Mutating a nanobody against a group 1 truncated hemoglobin

The target, a group 1 truncated hemoglobin from Alphaproteobacteria (possibly one domain of a larger protein), had this sequence: MTKWFSLCAVIIALGFSTPGQAETLYDKIGGQAAITQVVTRTLDLSLQDPRIKHTFARSKMDRLAKHISDQVCQLTGGPCIYTGVTMKKAHVGLELTTLHFNALVENLQQAMREANIPTATQNKLLALLAPMHRDVVEK

The starting nanobody had this sequence: QVQLQESGGGLVQPGGSLRLSCAASGFTFSSYDMRWYRQAPGEEREFVAFINSRGTATNYADSVKGRFTISRDNGKNTLYLQMNSLKPEDTAVYFCVATSPSFDNSWGQGTQVTVSS

Predicted complex (target, then binder):
């Protein structure tokens, strides 16, 4: 008799049903307004941060804020396209270390907390940004 | 090297349907977020649709919501755009865009969609 199928087949069939469209991370963060707020605040914190402020000495901060905001918008599923150079090319010759990278991440986390972004949403954004460590850090 | 090749464009009457395809090669397709953009003559490129690398989240421009459906088949390295209820305003060159985990964007050559009575 038929002891073989009762549970597994039903679960598999339901698993192939496509649910409706899921909300993007862009929407969960709060769209362009929230992204702009978080990026601007991250850069403001970083310009006051003695661990990393010198790494921005040659940066045009309004242009940098726009590029980072477009990058976050694009990465999280928003309607924007990042038009800057690759992460590796953008950071070549800055001699950035893991300490510099971690300081920027800490400032980003603080900015997201100030913007009341839920911790689960913050962690998803950080996971999307984590691969950049390889392209940003030279030492 | 990332290669993207769009197909499926053409001439269609208002209210008609088309399905665009984008064949991908030279990279790990399942690791890349994918988009469709379009550009009408004399206009800037316009976002149409987004799908994440796993195919679990999508986003659409307001002008196409409910009419267009983005999908992907990671087993076939192919991105799709199903376009229903087409309007003359949808006339444009449609581009497939692949975004690496490092934020690098690669663009296809585009396929023309013309909606004309």
């Amino acid at each position: 008799m038929t002891k073989w199928f009762s549970l597994c087949a039903v679960i598999i069939a339901l698993g192939f049903s496509t649910p409706g469209q899921a909300e993007t991370l862009y929407d969960k963060i709060g769209g362009q307004a929230a992204i702009t707020q978080v990026v601007t605040r991250t850069l403001d914190l970083s310009l006051q941060d003695p661990r990393i402020k010198h790494t921005f000495a040659r940066s045009k901060m309004d242009r940098l804020a726009k590029h980072i905001s477009d990058q976050v918008c694009q990465l999280t599923g928003g309607p924007c396209i990042y038009t800057g150079v690759t992460m590796k090319k953008a950071h070549v010759g800055l001699e950035l270390t893991t300490l510099h990278f971690n300081a920027l991440v800490e400032n980003l986390q603080q900015a997201m907390r100030e913007a009341n972004i839920p911790t689960a949403t913050q962690n998803k954004l950080l996971a999307l940004l984590a691969p950049m460590h390889r392209d940003v850090v030279e030492k | 090297q990332v290669q993207l090749q769009e197909s499926g464009g053409g001439l269609v009457q208002p209210g008609g349907s088309l399905r665009l395809s984008c064949a991908a090669s030279g990279f790990t397709f399942s690791s890349y977020d994918m988009r469709w953009y379009r550009q009408a003559p004399g206009e800037e490129r316009e976002f149409v649709a987004f799908i994440n690398s796993r195919g679990t989240a999508t986003n659409y421009a307001d002008s196409v919501k409910g009419r267009f459906t983005i999908s992907r088949d990671n087993g076939k390295n192919t991105l799709y755009l199903q376009m229903n209820s087409l309007k003359p305003e949808d006339t444009a060159v449609y581009f497939c865009v692949a975004t690496s985990p490092s934020f690098d964007n690669s663009w296809g050559q585009g396929t023309q969609v013309t909606v004309s009575s």

The site combined helical and loop surfaces of the target. Helices supplied Y26, D27, Q71, Q74, L75, M87 and M132, while loops supplied the stretches from G20 to T24 and from G77 to Y82. Residues are numbered sequentially along each chain, without an antibody numbering scheme.

In the starting complex, the nanobody's CDR2 lay against target T24 and G77. R35 of CDR1 met target Q74, and framework residues Y37, F47 and W107 covered target P79 and I81. CDR3 hydrogen-bonded to target Q74 and D135 and touched a largely nonpolar patch around L75.

All structures and outcomes here were computed, and none was confirmed by experiment. Each round mutated the best design so far and was judged against it, and only improvements were carried forward.

Round 1. A57S, in CDR2, was predicted to be tolerated, with binding about unchanged. The alanine had rested against target T24, whereas the serine only grazed A22, E23 and T24. Its hydroxyl found no steady partner, and the lost packing apparently mattered little. The starting design remained the best so far.

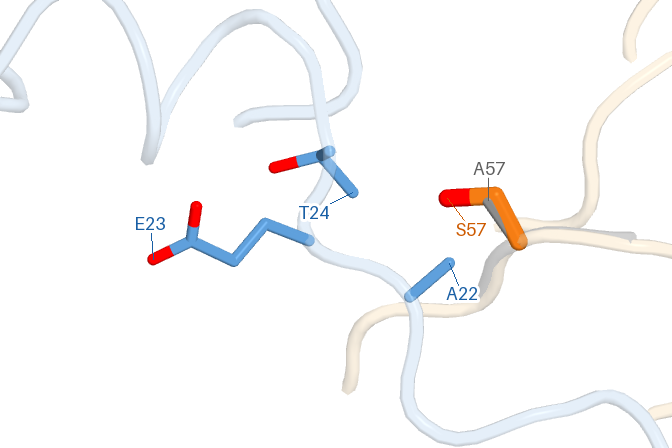
A57S beside target A22, E23 and T24, with the old binder overlaid on the new pose, the old side chain gray, the new one orange and target residues blue. In every panel, a dashed line is a polar contact in that particular model; the description keeps to bonds found in a majority of the models.

Round 2. With F50N+N105W, the nanobody was predicted to bind more weakly. In CDR2, F50 had laid its ring against target T24 and G77, and in CDR3, N105 had hydrogen-bonded to target Q74. The pair replaced a broad nonpolar face with a small amide and a small amide with a bulky ring. No reliable binding geometry emerged, and either mutation could have been responsible.

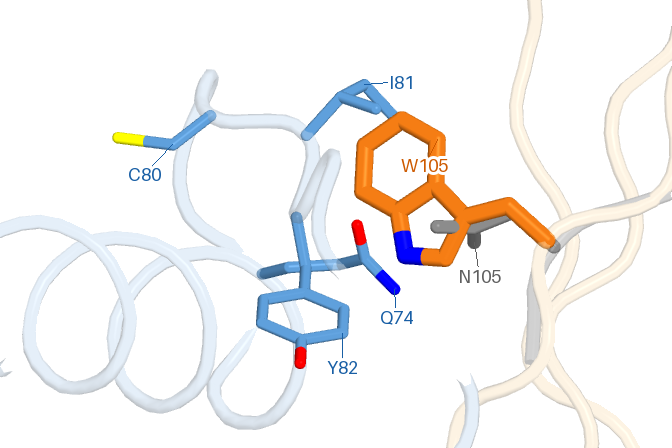
N105W near target Q74, C80, I81 and Y82, with the variant overlaid on the earlier design's pose.

Round 3. F50L on its own was predicted to be damaging. The variant could not be placed on the target with confidence, so the leucine's contacts were unknown. Glycine has no side chain and leaves its backbone open to a flat ring, which may explain why phenylalanine suited target G77 and nearby T24. Leucine is also nonpolar, but its shorter, branched shape probably could not cover the same surface.

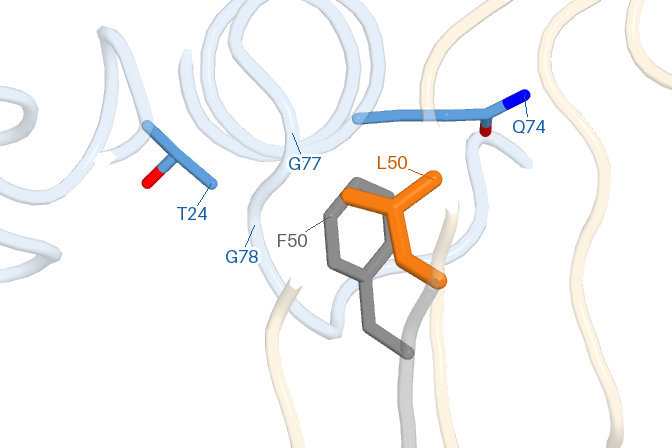
F50L with target T24, Q74, G77 and G78.

Round 4. The CDR3 pair F103L+N105R was predicted to bind more weakly. F103 had nestled among target Q71, L75, M87 and M132, while N105 had bonded to Q74. Leucine kept the nonpolar character with less bulk, and arginine put a long, charged side chain in place of a short, neutral one. The resulting complex was uncertain, and this round alone could not separate the two effects.

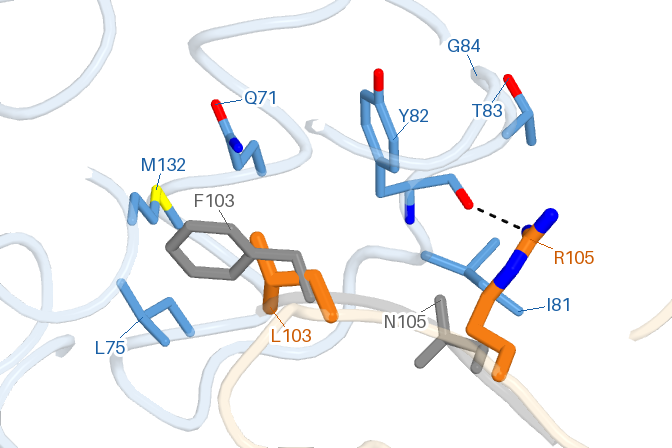
F103L+N105R amid target Q71, L75, I81, Y82, T83, G84 and M132.

Round 5. For R35S+F50D, the prediction was weaker binding. The nanobody's R35 had lain against target Q74 and hydrogen-bonded to its backbone, a reach that serine lacks. Aspartate at position 50 brought a negative charge to where a ring had covered target T24 and G77. Both were plausible liabilities, though no dependable pose was available to distinguish them.

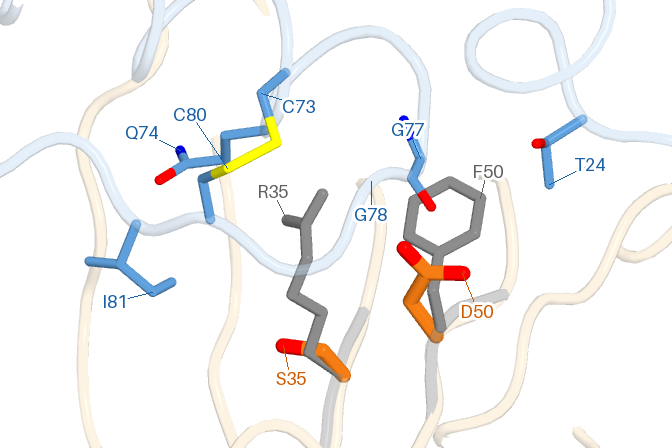
R35S+F50D with target T24, C73, Q74, G77, G78, C80 and I81, the variant overlaid on the earlier design's pose.

Round 6. F50L+A57W, both in CDR2, was predicted to be damaging. Both original residues had touched target T24, and the variant had no well-defined position on the target. A large ring at position 57 thus did not make up for the ring removed at 50. Because F50L had already been unfavorable alone, the tryptophan's own effect remained open.

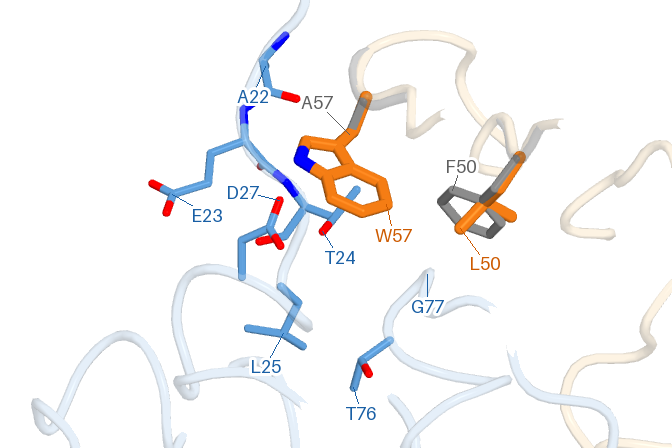
F50L+A57W near target A22, E23, T24, L25, D27, T76 and G77, with the variant overlaid on the earlier design's pose.

Round 7. N59S, in CDR2, left predicted binding about the same. The asparagine had contacted target T24 and hydrogen-bonded to the backbone of G77, which the shorter serine merely brushed. Elsewhere, the nanobody's N105 gained contact with target I81. Either the asparagine's interactions were worth little or this adjustment offset their loss. The mutation was not kept.

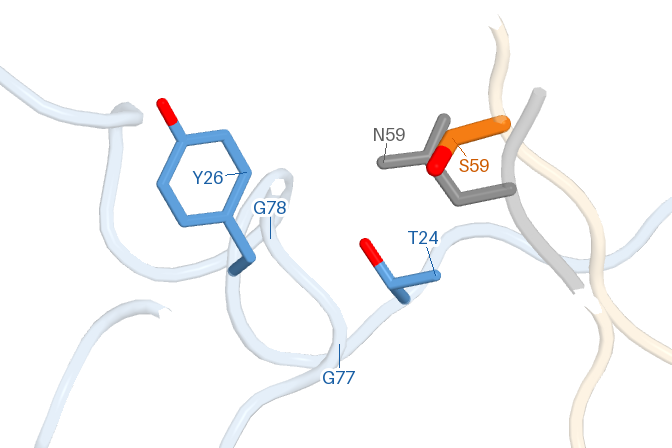
N59S beside target T24, Y26, G77 and G78.

Round 8. A variant carrying F50L+D104L was predicted to bind more weakly. Besides removing the ring from target T24 and G77, it made CDR3 position 104 nonpolar, where aspartate had rested against target T86. Its placement was unreliable. F50L was enough to account for the result, so little could be learned about position 104.

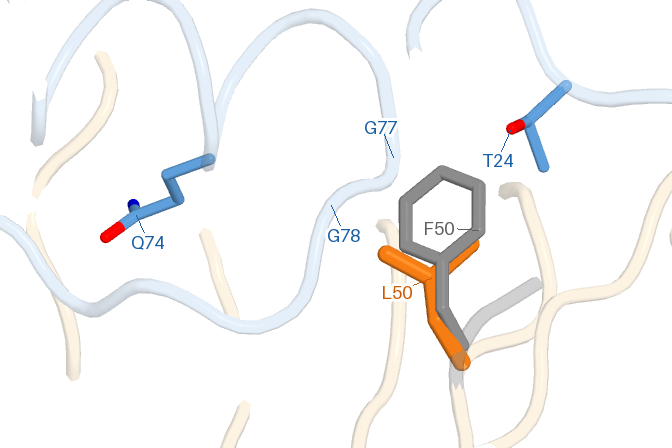
F50L with target T24, Q74, G77 and G78.

Round 9. The combination T58I+P101Q was predicted to be tolerated, without a gain. In CDR2, isoleucine skimmed target Q21, A22 and T24 just as threonine had. In CDR3, proline had made no lasting contact, and glutamine came only within glancing distance of target P131. Both side chains seemed to lie at the margin of the interface, and neither mutation was retained.

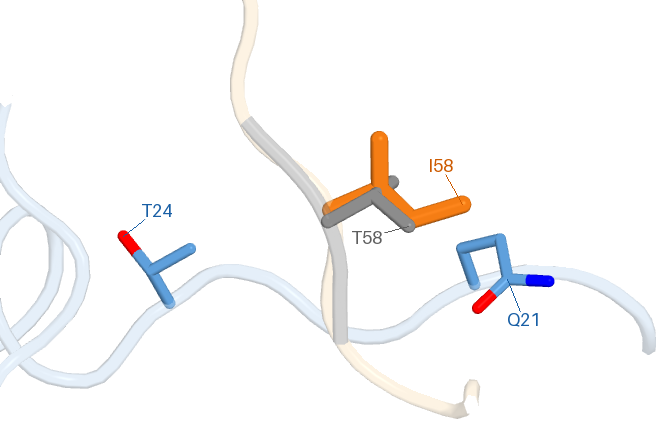
T58I next to target Q21 and T24.

Round 10. N59Q+N105Y was predicted to be damaging. The nanobody's two asparagines had hydrogen-bonded to the target, N59 to the backbone of G77 and N105 to Q74. Glutamine extends the amide by one carbon, and tyrosine carries its polar group at the end of a large ring. The variant's contacts could not be established. Since serine had been accepted at 59, losing that hydrogen bond seemed an insufficient explanation, but added bulk at either position remained possible.

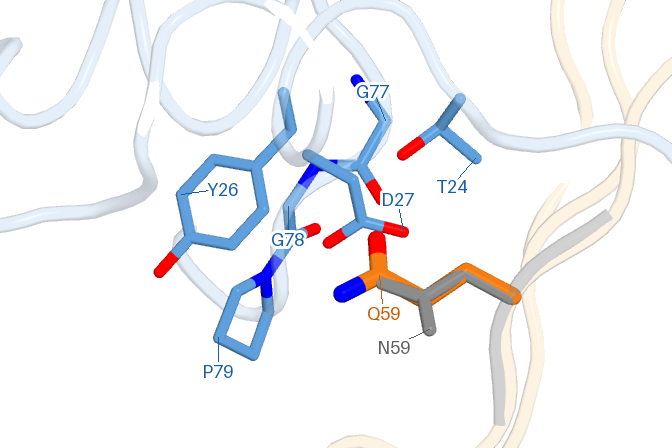
N59Q with target T24, Y26, D27, G77, G78 and P79, the variant overlaid on the earlier design's pose.

Round 11. The single CDR1 mutation R35N was predicted to make the nanobody bind more weakly. Arginine had both packed against target Q74 and hydrogen-bonded to its backbone, and with asparagine no convincing complex was found. Asparagine can also donate hydrogen bonds, but it is much shorter and uncharged. Reach, and perhaps charge, therefore appeared to matter, in keeping with the result for the pair containing R35S.

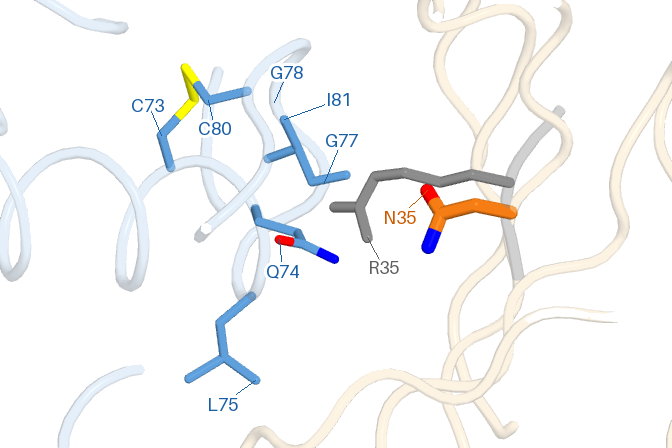
R35N among target C73, Q74, L75, G77, G78, C80 and I81.

Round 12. For F50D+P101M, the predicted effect was damaging. The nanobody again lost its ring over target T24 and G77, while a flexible methionine replaced a proline with no stable target contact. How the variant would sit was unclear. Position 50 was the likelier cause, since every replacement there had accompanied a decline, although the methionine was not tested alone.

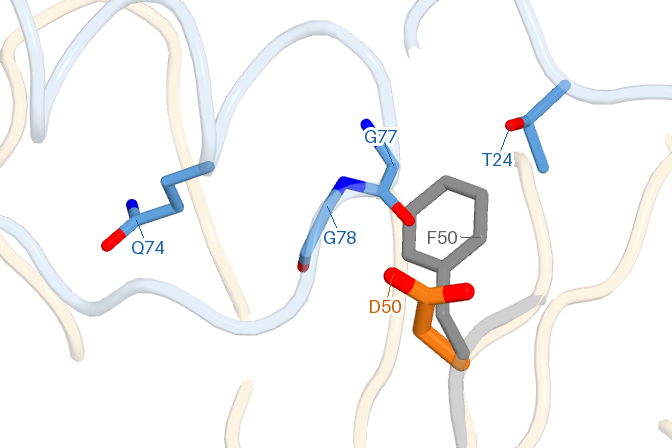
F50D near target T24, Q74, G77 and G78, with the variant overlaid on the earlier design's pose.

Round 13. With T56S+S102Q, the nanobody was predicted to bind about as tightly as before. Position 56, in CDR2, stayed in faint contact with target A22. In CDR3, S102 had hydrogen-bonded to target D135, whereas glutamine only brushed R134 and D135. That bond appeared dispensable, perhaps because water can readily satisfy polar groups at an interface's edge. The pair was set aside.

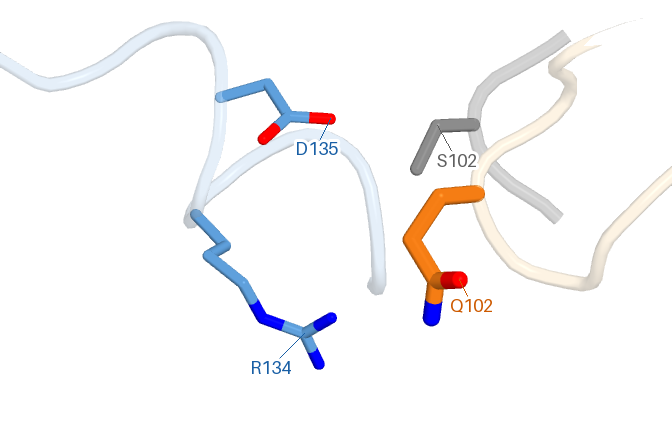
S102Q beside target R134 and D135.

Round 14. T58N, in CDR2, was predicted to be neutral. Like threonine, asparagine touched target Q21, A22 and T24 lightly, and it also grazed G20. Together with the earlier isoleucine, this suggested that the target loop cared little about the polarity of this side chain. The starting design was still the best so far.

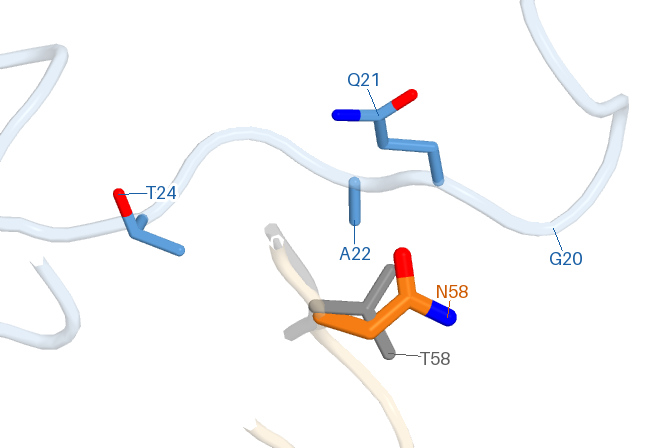
T58N alongside target G20, Q21, A22 and T24.

Round 15. F103L on its own was predicted to bind more tightly. The leucine kept the phenylalanine's contacts with target Q71, L75 and M132, gave up M87 and gained Q74. The nanobody's N105 also came to rest against target I81. The smaller nonpolar side chain may have let CDR3 settle differently around Q74. In hindsight, the decline in round 4 pointed to N105R, at least in that combination. F103L was carried forward.

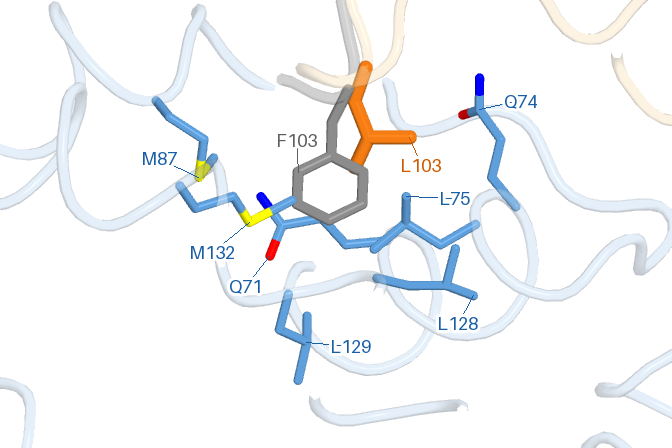
F103L among target Q71, Q74, L75, M87, L128, L129 and M132.

Round 16. Adding P101L+N105H in CDR3 was predicted to be damaging. In the best design so far, P101 lightly touched target L75, while N105 bonded to Q74 and lay against I81. The variant gave no trustworthy pose. Tryptophan, arginine, tyrosine and now histidine at 105 had all appeared in unfavorable pairs, suggesting little room for anything larger than asparagine, though none was tested singly. The F103L design stayed in place.

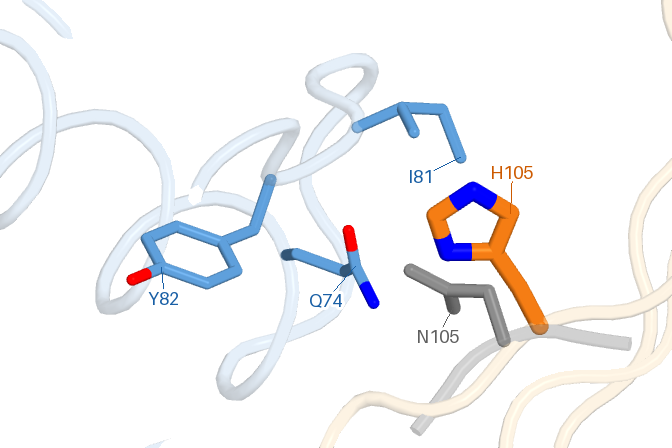
N105H near target Q74, I81 and Y82.

Round 17. The CDR2 pair T56D+N59H was predicted to be advantageous. T56 had only grazed target A22, but D56 formed a hydrogen bond with it, backbone to backbone, so no direct role for the new charge was evident. H59 gave up the asparagine's bond to the backbone of target G77, packed against Y26 and hydrogen-bonded to D27. Histidine suits such a spot because its ring can both lie against an aromatic neighbor and donate a hydrogen bond to a carboxylate.

The gain came despite the loss of the bond from nanobody T99 to target Q74 and of the contact between W107 and target I81. Neither mutation could be credited separately, and both joined F103L in the best design so far.

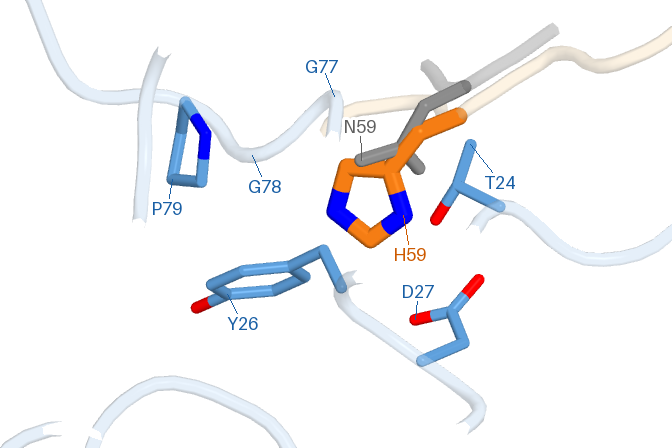
N59H with target T24, Y26, D27, G77, G78 and P79.

Round 18. With P101K+L103F in CDR3, the nanobody was predicted to bind more tightly. Lysine packed against target L75, which proline had scarcely reached, presumably using the nonpolar stem of its side chain. L103 had by now been contacting target Q71, Q74 and L75, and the restored phenylalanine kept these and added Y82, M87 and M132. The backbone of nanobody S100 also gained a hydrogen bond to target Q74. Removing the rigid proline may have helped the loop seat the larger ring, although the two mutations were not separated. Both were kept.

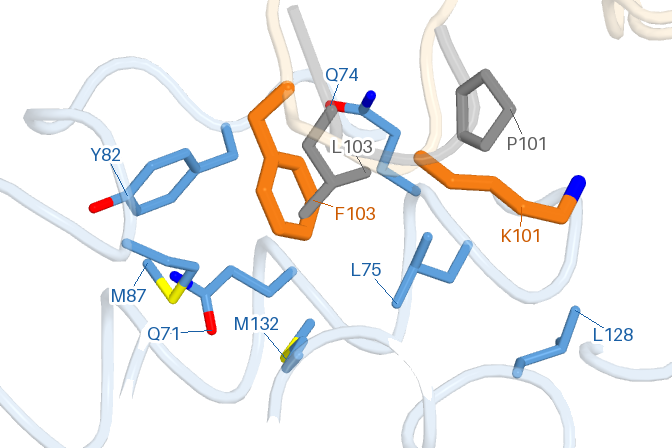
P101K+L103F amid target Q71, Q74, L75, Y82, M87, L128 and M132.

The best design overall came from round 18 and differed from the start by T56D+N59H+P101K, with position 103 back to phenylalanine. It was predicted to bind far more tightly than the starting nanobody, although its modelled interface was only moderately certain.

Its sequence was: QVQLQESGGGLVQPGGSLRLSCAASGFTFSSYDMRWYRQAPGEEREFVAFINSRGDATHYADSVKGRFTISRDNGKNTLYLQMNSLKPEDTAVYFCVATSKSFDNSWGQGTQVTVSS

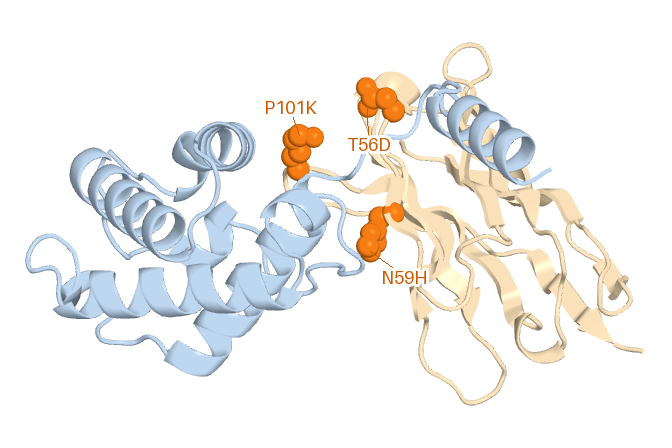
The whole final complex, with the target pale blue, the nanobody pale orange and the side chains that differ from the start as orange spheres.

The predictions favored a binder that surrounded target Q74 and covered the loop after it. The clearest requirements were a long hydrogen-bond donor at nanobody position 35 and a flat aromatic ring at 50. In the final model, R35 bonded to the backbone of target Q74 and G78 and lay against I81, while F50 covered T24 and G77. Framework Y37 and F47 met target P79 and I81 but were never varied.

In CDR3, the predictions favored a nonpolar residue at 103 for the patch around target L75, with leucine preferred in the starting loop and phenylalanine doing well alongside K101. A small amide at 105, bonded to target Q74, was the safest choice. In CDR2, they favored D56 and H59 together, engaging the backbone of target A22 and the helical Y26 and D27. Positions 58 and 102 accepted the changes tried, as did 57 with serine, without predicted benefit. The changes to avoid were shortening R35, removing the ring of F50 and, on less direct evidence, enlarging N105.